# Fitting a nanobody to the strands of FabZ

The target is FabZ, a 3-hydroxyacyl-[acyl-carrier-protein] dehydratase from Planctomycetota: MSLEAIHAAIPHRAPMLLVDEIVSQEEDSIVCGKTFHAEEYFFQGHYPDQPIVPGVILCEATVQSGAILLSSKMKQQTGVPVLTRMADVKFKNMVRPGDSIEMSVKIDDIVSSAFYLTGVARVNGKVAARLSFTCTVAEAG

The starting binder is a nanobody: EVQLVESGGGVVQPGGSLRLSCVASRIIERSFIMAWYRQTPGNQRDWLATIFDGGYTSYADSVKGRFTVSRDNAKNTVYLQMNSLRPEDTALYYCRDDVRDYWGQGTLVTVSS

This is the structural model for those sequences.
């Protein structure tokens, strides 16, 4: 899927946008892709002698993938999805410049205006990060 | 807790085929990402293939075009169809629940003439 579809689904833009493509999307799940380049801003400081994608960036990429999925669920709702909780976060494998990750997100439950999701980011097929997170619809403005 | 039991390993000649099965002791509906790995002695486990509950699959370059992963959620089973087997495919093969971080015990595949 093209960058145009991602821009239509979520408001994130460079340099904060961490999703390059939508690989697959079902009713309640999505797989997205991101390739990390040496010029990414966070490599300047994390770490200059040993560049590694910060774990929180892996979490952000996964949450953005969830936001893309939620955009299809919210087409008939007003408001914006807001991340309200991250839980059970585990990091297992390092991601380095030149690596690509796939972020897989599934909606586990919907309670009122809250969406409960599980996400996994994988590098070369191996789990890099796994988390649970909650998004709640908040009124814009 | 989930127990994963692999089966279907054995001895096969180069060019042959095998189908591995991985049976989960519990319903895998919440484990939407299942994977296959393999390991040779003295080495780390190598990722081979991943399958999502919606049917999307991903493969390591070394097996793409020869191996096919599939799943039957009603039977709590994930399969690995291995075609055009080579001696370098000799390994202990594991399935894994990527969401819950569970591993099976492995099933041995030997490819030799």

The site lies mostly on target β-strands, where valines such as V31, V120 and V127 sit among charged residues, including E102, K106 and R122. Nearby target loops contribute K92, N124 and G125. All three of the nanobody's binding loops, CDR1 to CDR3, reach this surface, as does part of its framework.

Every structure and binding outcome here comes from computation, with no experiment behind it. Each candidate carries one or two swaps in the binder and is compared with the baseline, the best design so far. Residues are numbered sequentially along each chain, without an antibody numbering scheme.

## CDR1 and CDR2 against the sheet

What happens when CDR1 takes S31→L and F32→W? The candidate ranks better and becomes the baseline. Position 31 makes no lasting contact before or after. W32 lies against target S104, V105, K106 and T118, as phenylalanine did, and its larger ring may cover them more fully, although the swaps are not tested separately. Binder D53 loses its salt bridge to target K106, and binder Y56 loses some packing.

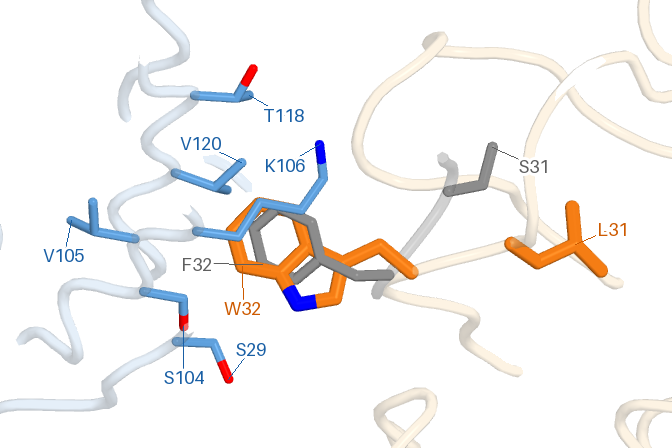
F32→W and S31→L near target S104, V105, K106 and T118, with old side chains gray, new ones orange and target residues blue. Each close-up shows one of several predicted models, with close polar atoms joined by dashes; a bond that most other predictions lack is treated as absent in the text.

How does I28→T in CDR1 fare alongside S58→R in CDR2? Predicted affinity rises, and both swaps are carried forward. Neither residue at 28 holds a contact. S58 only grazed target R122, whereas the long, positive arginine forms a salt bridge with target E102. That pairing plausibly outweighs the contacts that framework Y37 and R45 lose with target K126.

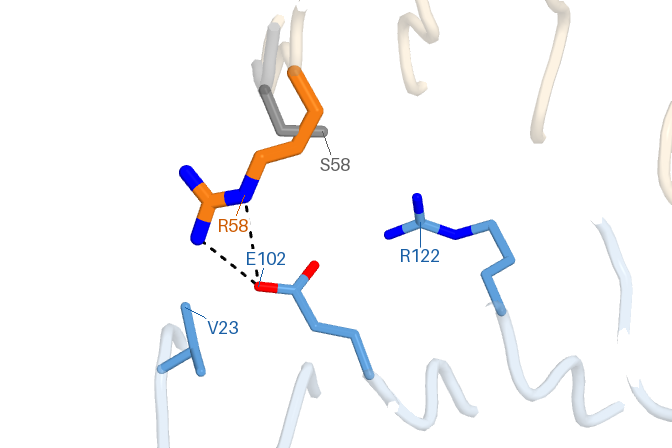
S58→R beside target V23, E102 and R122.

What if two earlier swaps are reversed, with T28→I and W32→F? This candidate ranks far worse, and no reliable binding pose emerges. T28 had no stable contact to lose, while W32 lay on the target's S104–K106 stretch. Yet the starting design docked with both I28 and F32, so their effect seems to depend on the rest of the binder.

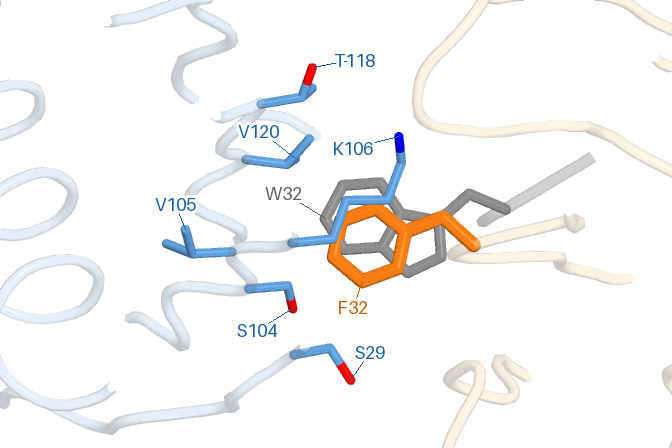
W32→F near target S104, V105, K106 and T118.

Does it help to combine I33→T in CDR1 with R96→E in CDR3? Predicted affinity falls sharply. Binder R96 sat near the similarly charged target K92, but glutamate finds no lasting partner there. The smaller, polar T33 touches target R122 instead of V120. Binder W32 picks up V120, while binder F52 leaves R122. Losing the greasy isoleucine–valine fit may be the cost, though either swap could be responsible.

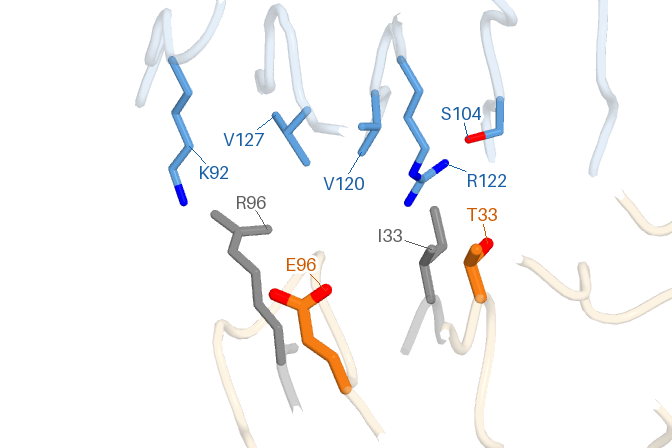
I33→T and R96→E among target K92, V120, R122 and V127.

What does R58→M do on its own? The swap is predicted to be severely damaging, leaving the complex without a dependable pose. Methionine is long and flexible like arginine but cannot form the salt bridge to target E102. Although earlier designs managed with serine here, this baseline appears to rely on the charge.

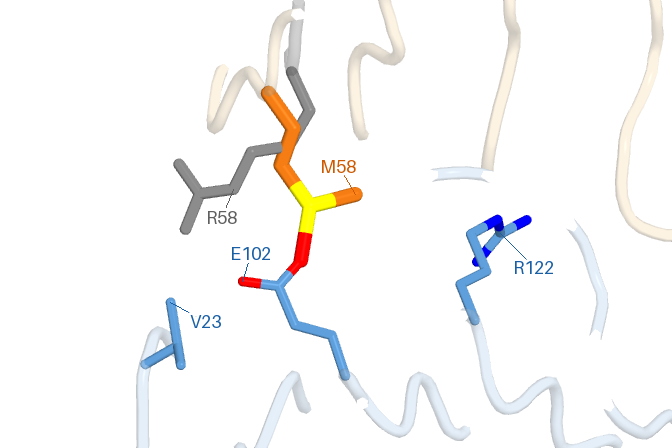
R58→M beside target V23, E102 and R122.

And if CDR2 takes T50→L together with R58→H? The ranking is far worse, and the binder cannot be placed with confidence. T50 only brushed target R122 and G125, and leucine adds bulk there. Histidine is shorter than arginine and usually neutral, so it is probably a poor partner for target E102, but the two effects cannot be separated.

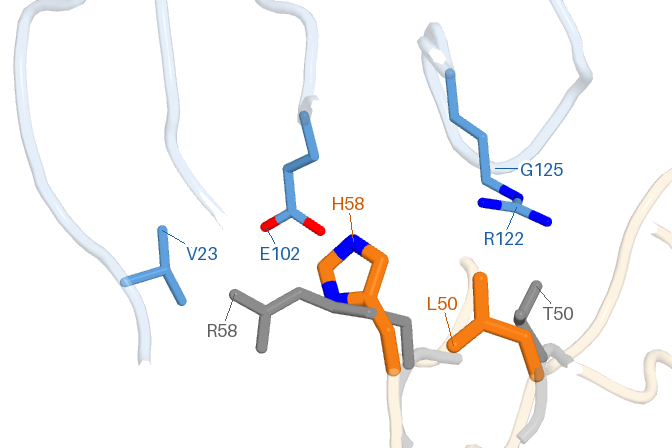
R58→H and T50→L near target V23, E102, R122 and G125.

## CDR3, CDR2 and the charges around the site

How does CDR3 respond to V99→E and D101→E? The pair is predicted to be tolerated, ranking about level, so the baseline stays. E99 trades valine's backbone hydrogen bond to target R130 for a salt bridge with target K106, but also approaches the negative target D108. The longer E101 keeps the bridge to target K92 and adds one to K90. The gains and costs may simply cancel.

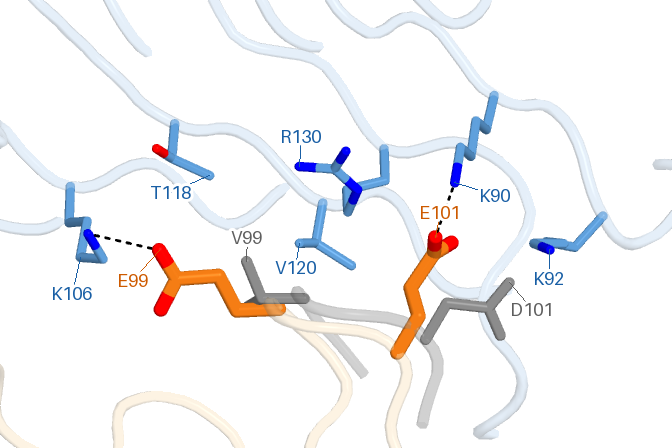
V99→E and D101→E among target K90, K92, K106 and R130.

What comes of pairing T50→V with R96→K? The candidate ranks worse. Valine replaces threonine's hydroxyl with a methyl group and rests against target R122, which T50 scarcely reached. K96 remains positive but no longer stays near target K92. Neither change looks harmful, so the contacts leave this result unexplained.

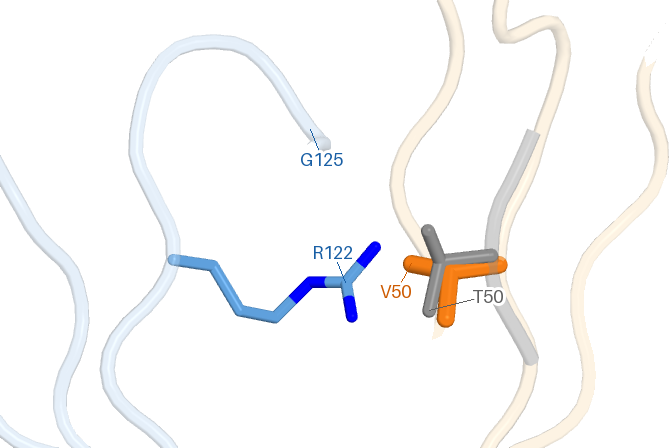
T50→V beside target R122 and G125.

Where do T50→N and G54→R, both in CDR2, leave the design? Predicted affinity falls a long way. N50 remains as loosely engaged as threonine was. G54 hardly met target E26, whereas arginine lies against it and forms salt bridges with target E26 and D28. However, binder I33 comes off target V120. The new bridges may come at the price of a shifted fit, or the loop may need glycine's flexibility.

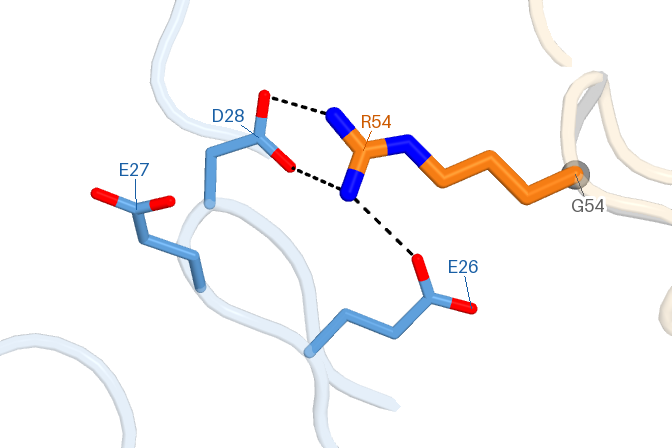
G54→R near target E26, E27 and D28.

What is the effect of D101→N in CDR3? It ranks far worse, with no trustworthy pose. Asparagine has nearly the shape of aspartate but lacks the charge that paired with target K92. Since glutamate was tolerated here alongside V99→E, negative charge seems to matter more than exact length.

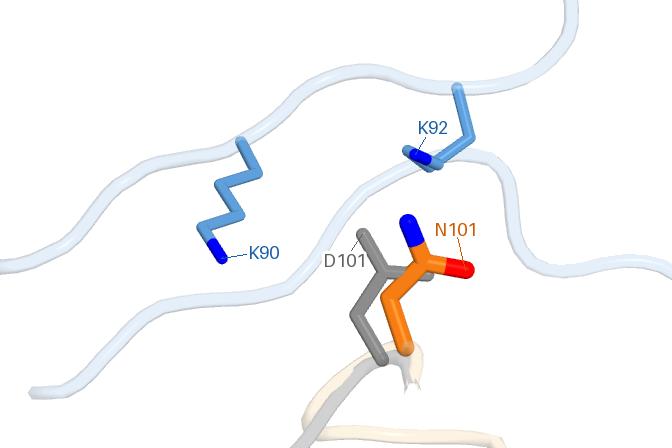
D101→N drawn on the baseline's pose, near target K90 and K92.

How about V99→H in the same loop? This swap is predicted to be strongly damaging. The backbone hydrogen bond to target R130 survives, the histidine ring settles against target K106, and binder R58 gains packing on target E102. These contacts do not account for the decline.

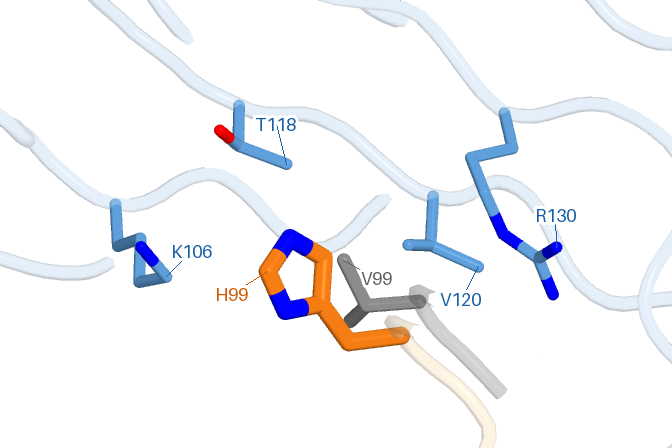
V99→H among target K106, T118, V120 and R130.

What does lengthening a CDR3 acid with D98→E achieve? Predicted affinity falls. Both side chains lie against target V127 and carry the same charge. The shorter aspartate may fit the space or support the loop's shape better, but no change in contacts confirms this.

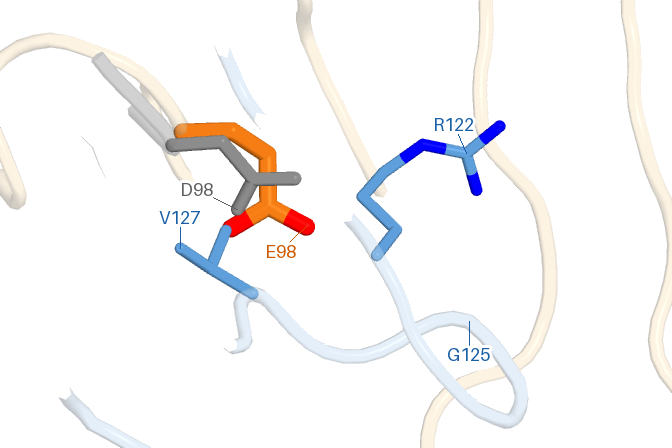
D98→E near target R122, G125 and V127.

## Side chains over the target's valines

What follows from W32→K and I33→P in CDR1? The candidate ranks far worse and yields no credible docking. Lysine replaces the ring that covered target S104, V105, K106 and T118, bringing a positive charge toward K106. Proline removes the isoleucine on target V120 and constrains the backbone. Either could disrupt this part of the interface.

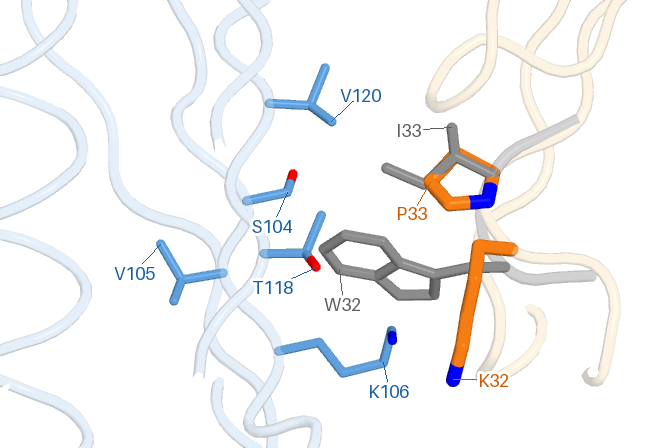
W32→K and I33→P drawn on the baseline's pose, near target S104, K106, T118 and V120.

How does CDR2 take to F52→L? The swap is predicted to be advantageous, and this candidate becomes the baseline. F52 pressed against target V31, S104 and R122, while leucine only skims V31 and S104. Binder Y56 regains its packing on target S24, and framework W47 loses contact with target K126. A smaller hydrophobic side chain may let its neighbours settle better, even while touching less itself.

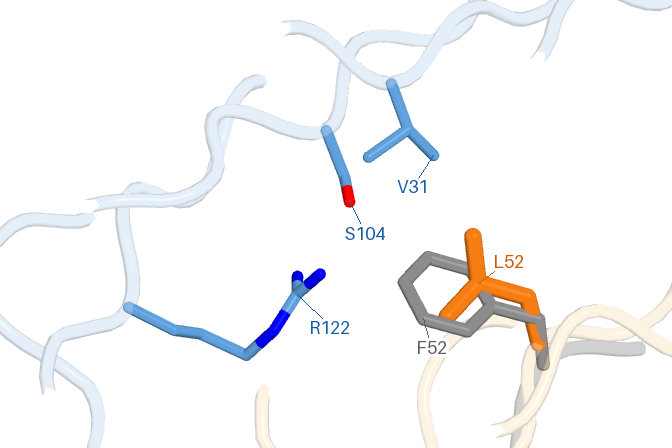
F52→L beside target V31, S104 and R122.

What if L31→S and W32→F now restore the original residues at those positions? Predicted affinity is essentially unchanged, so the baseline keeps L31 and W32. Position 31 still has no lasting partner. F32 covers target S104, V105 and K106 but gives up T118, which binder V99 takes over. Binder D53 recovers its bridge to target K106, and binder T50 meets target R122. These adjustments may compensate for the smaller ring.

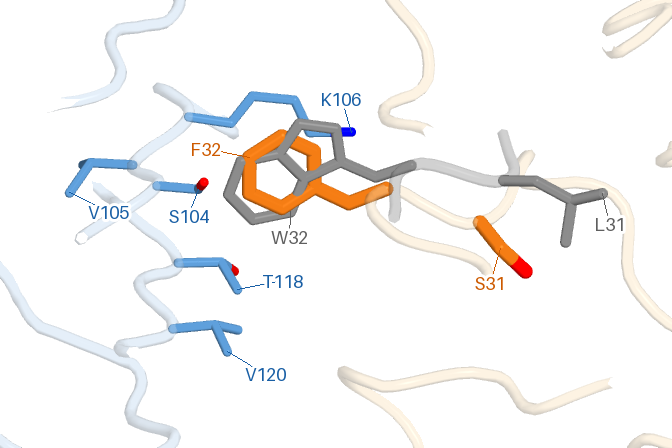
W32→F and L31→S near target S104, V105, K106 and T118.

How does Y56→S in CDR2 work with D98→N in CDR3? The pair ranks far worse, and the pose becomes uncertain. Y56 spread across target V23, S24 and V31 and hydrogen-bonded to E102, a span that serine is too short to match. N98 also removes the charge from the residue resting on target V127, so the tyrosine's share of the loss is unknown.

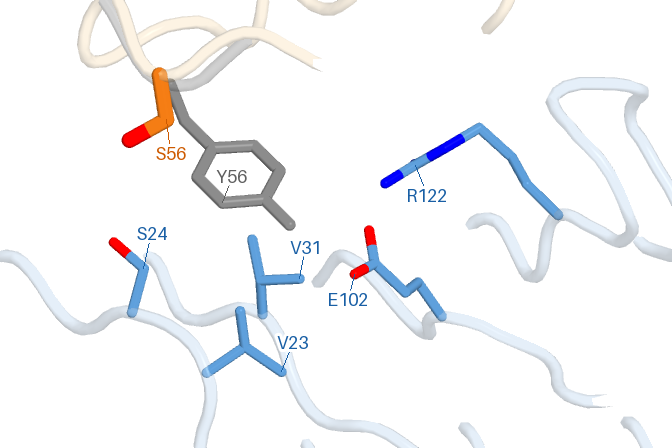
Y56→S drawn on the baseline's pose, near target V23, S24, V31 and E102.

What happens with D98→A alone? Predicted affinity falls steeply, and no convincing pose remains. Alanine loses both the charge and much of the side chain that met target V127. With glutamate also ranking worse, this position seems to favor aspartate's particular length and chemistry.

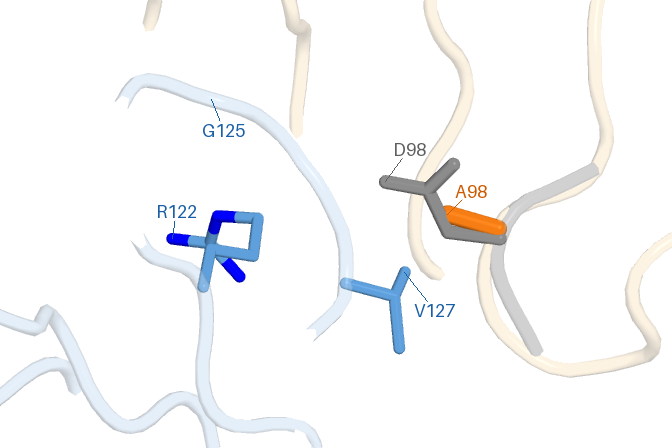
D98→A drawn on the baseline's pose, near target R122, G125 and V127.

## What this target wants

The best design carries I28→T, S31→L, F32→W, F52→L and S58→R. It ranks far better than the start, and its interface is predicted with confidence.

Its sequence is: EVQLVESGGGVVQPGGSLRLSCVASRITERLWIMAWYRQTPGNQRDWLATILDGGYTRYADSVKGRFTVSRDNAKNTVYLQMNSLRPEDTALYYCRDDVRDYWGQGTLVTVSS

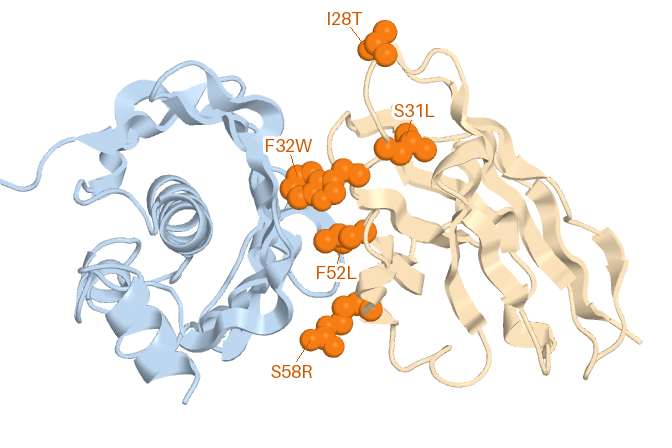
The whole final complex, with the target pale blue, the binder pale orange and side chains that differ from the start as orange spheres.

The predictions favor a positive arginine at binder 58 facing target E102, an acid at 101 facing target K92, and aspartate at 98 against target V127. Single swaps support each of these. They also favor leucine over phenylalanine at binder 52, and valine over histidine at 99, where the backbone hydrogen-bonds to target R130.

The modelled packing rests on an aromatic ring at binder 32 over target S104–K106, with phenylalanine able to stand in for tryptophan in some backgrounds. It also uses binder I33 on target V120, and binder Y56 across target V23, S24 and V31. These three positions were changed only in paired swaps, so their individual importance is less certain. Framework W47 rests on target N124 and G125 but is untested.

The predictions argue against neutralizing binder 58 or 101 and against resizing D98. They also give no reason to replace binder T50 or R96, despite the like charge beside R96, or to chase extra salt bridges at the expense of existing packing.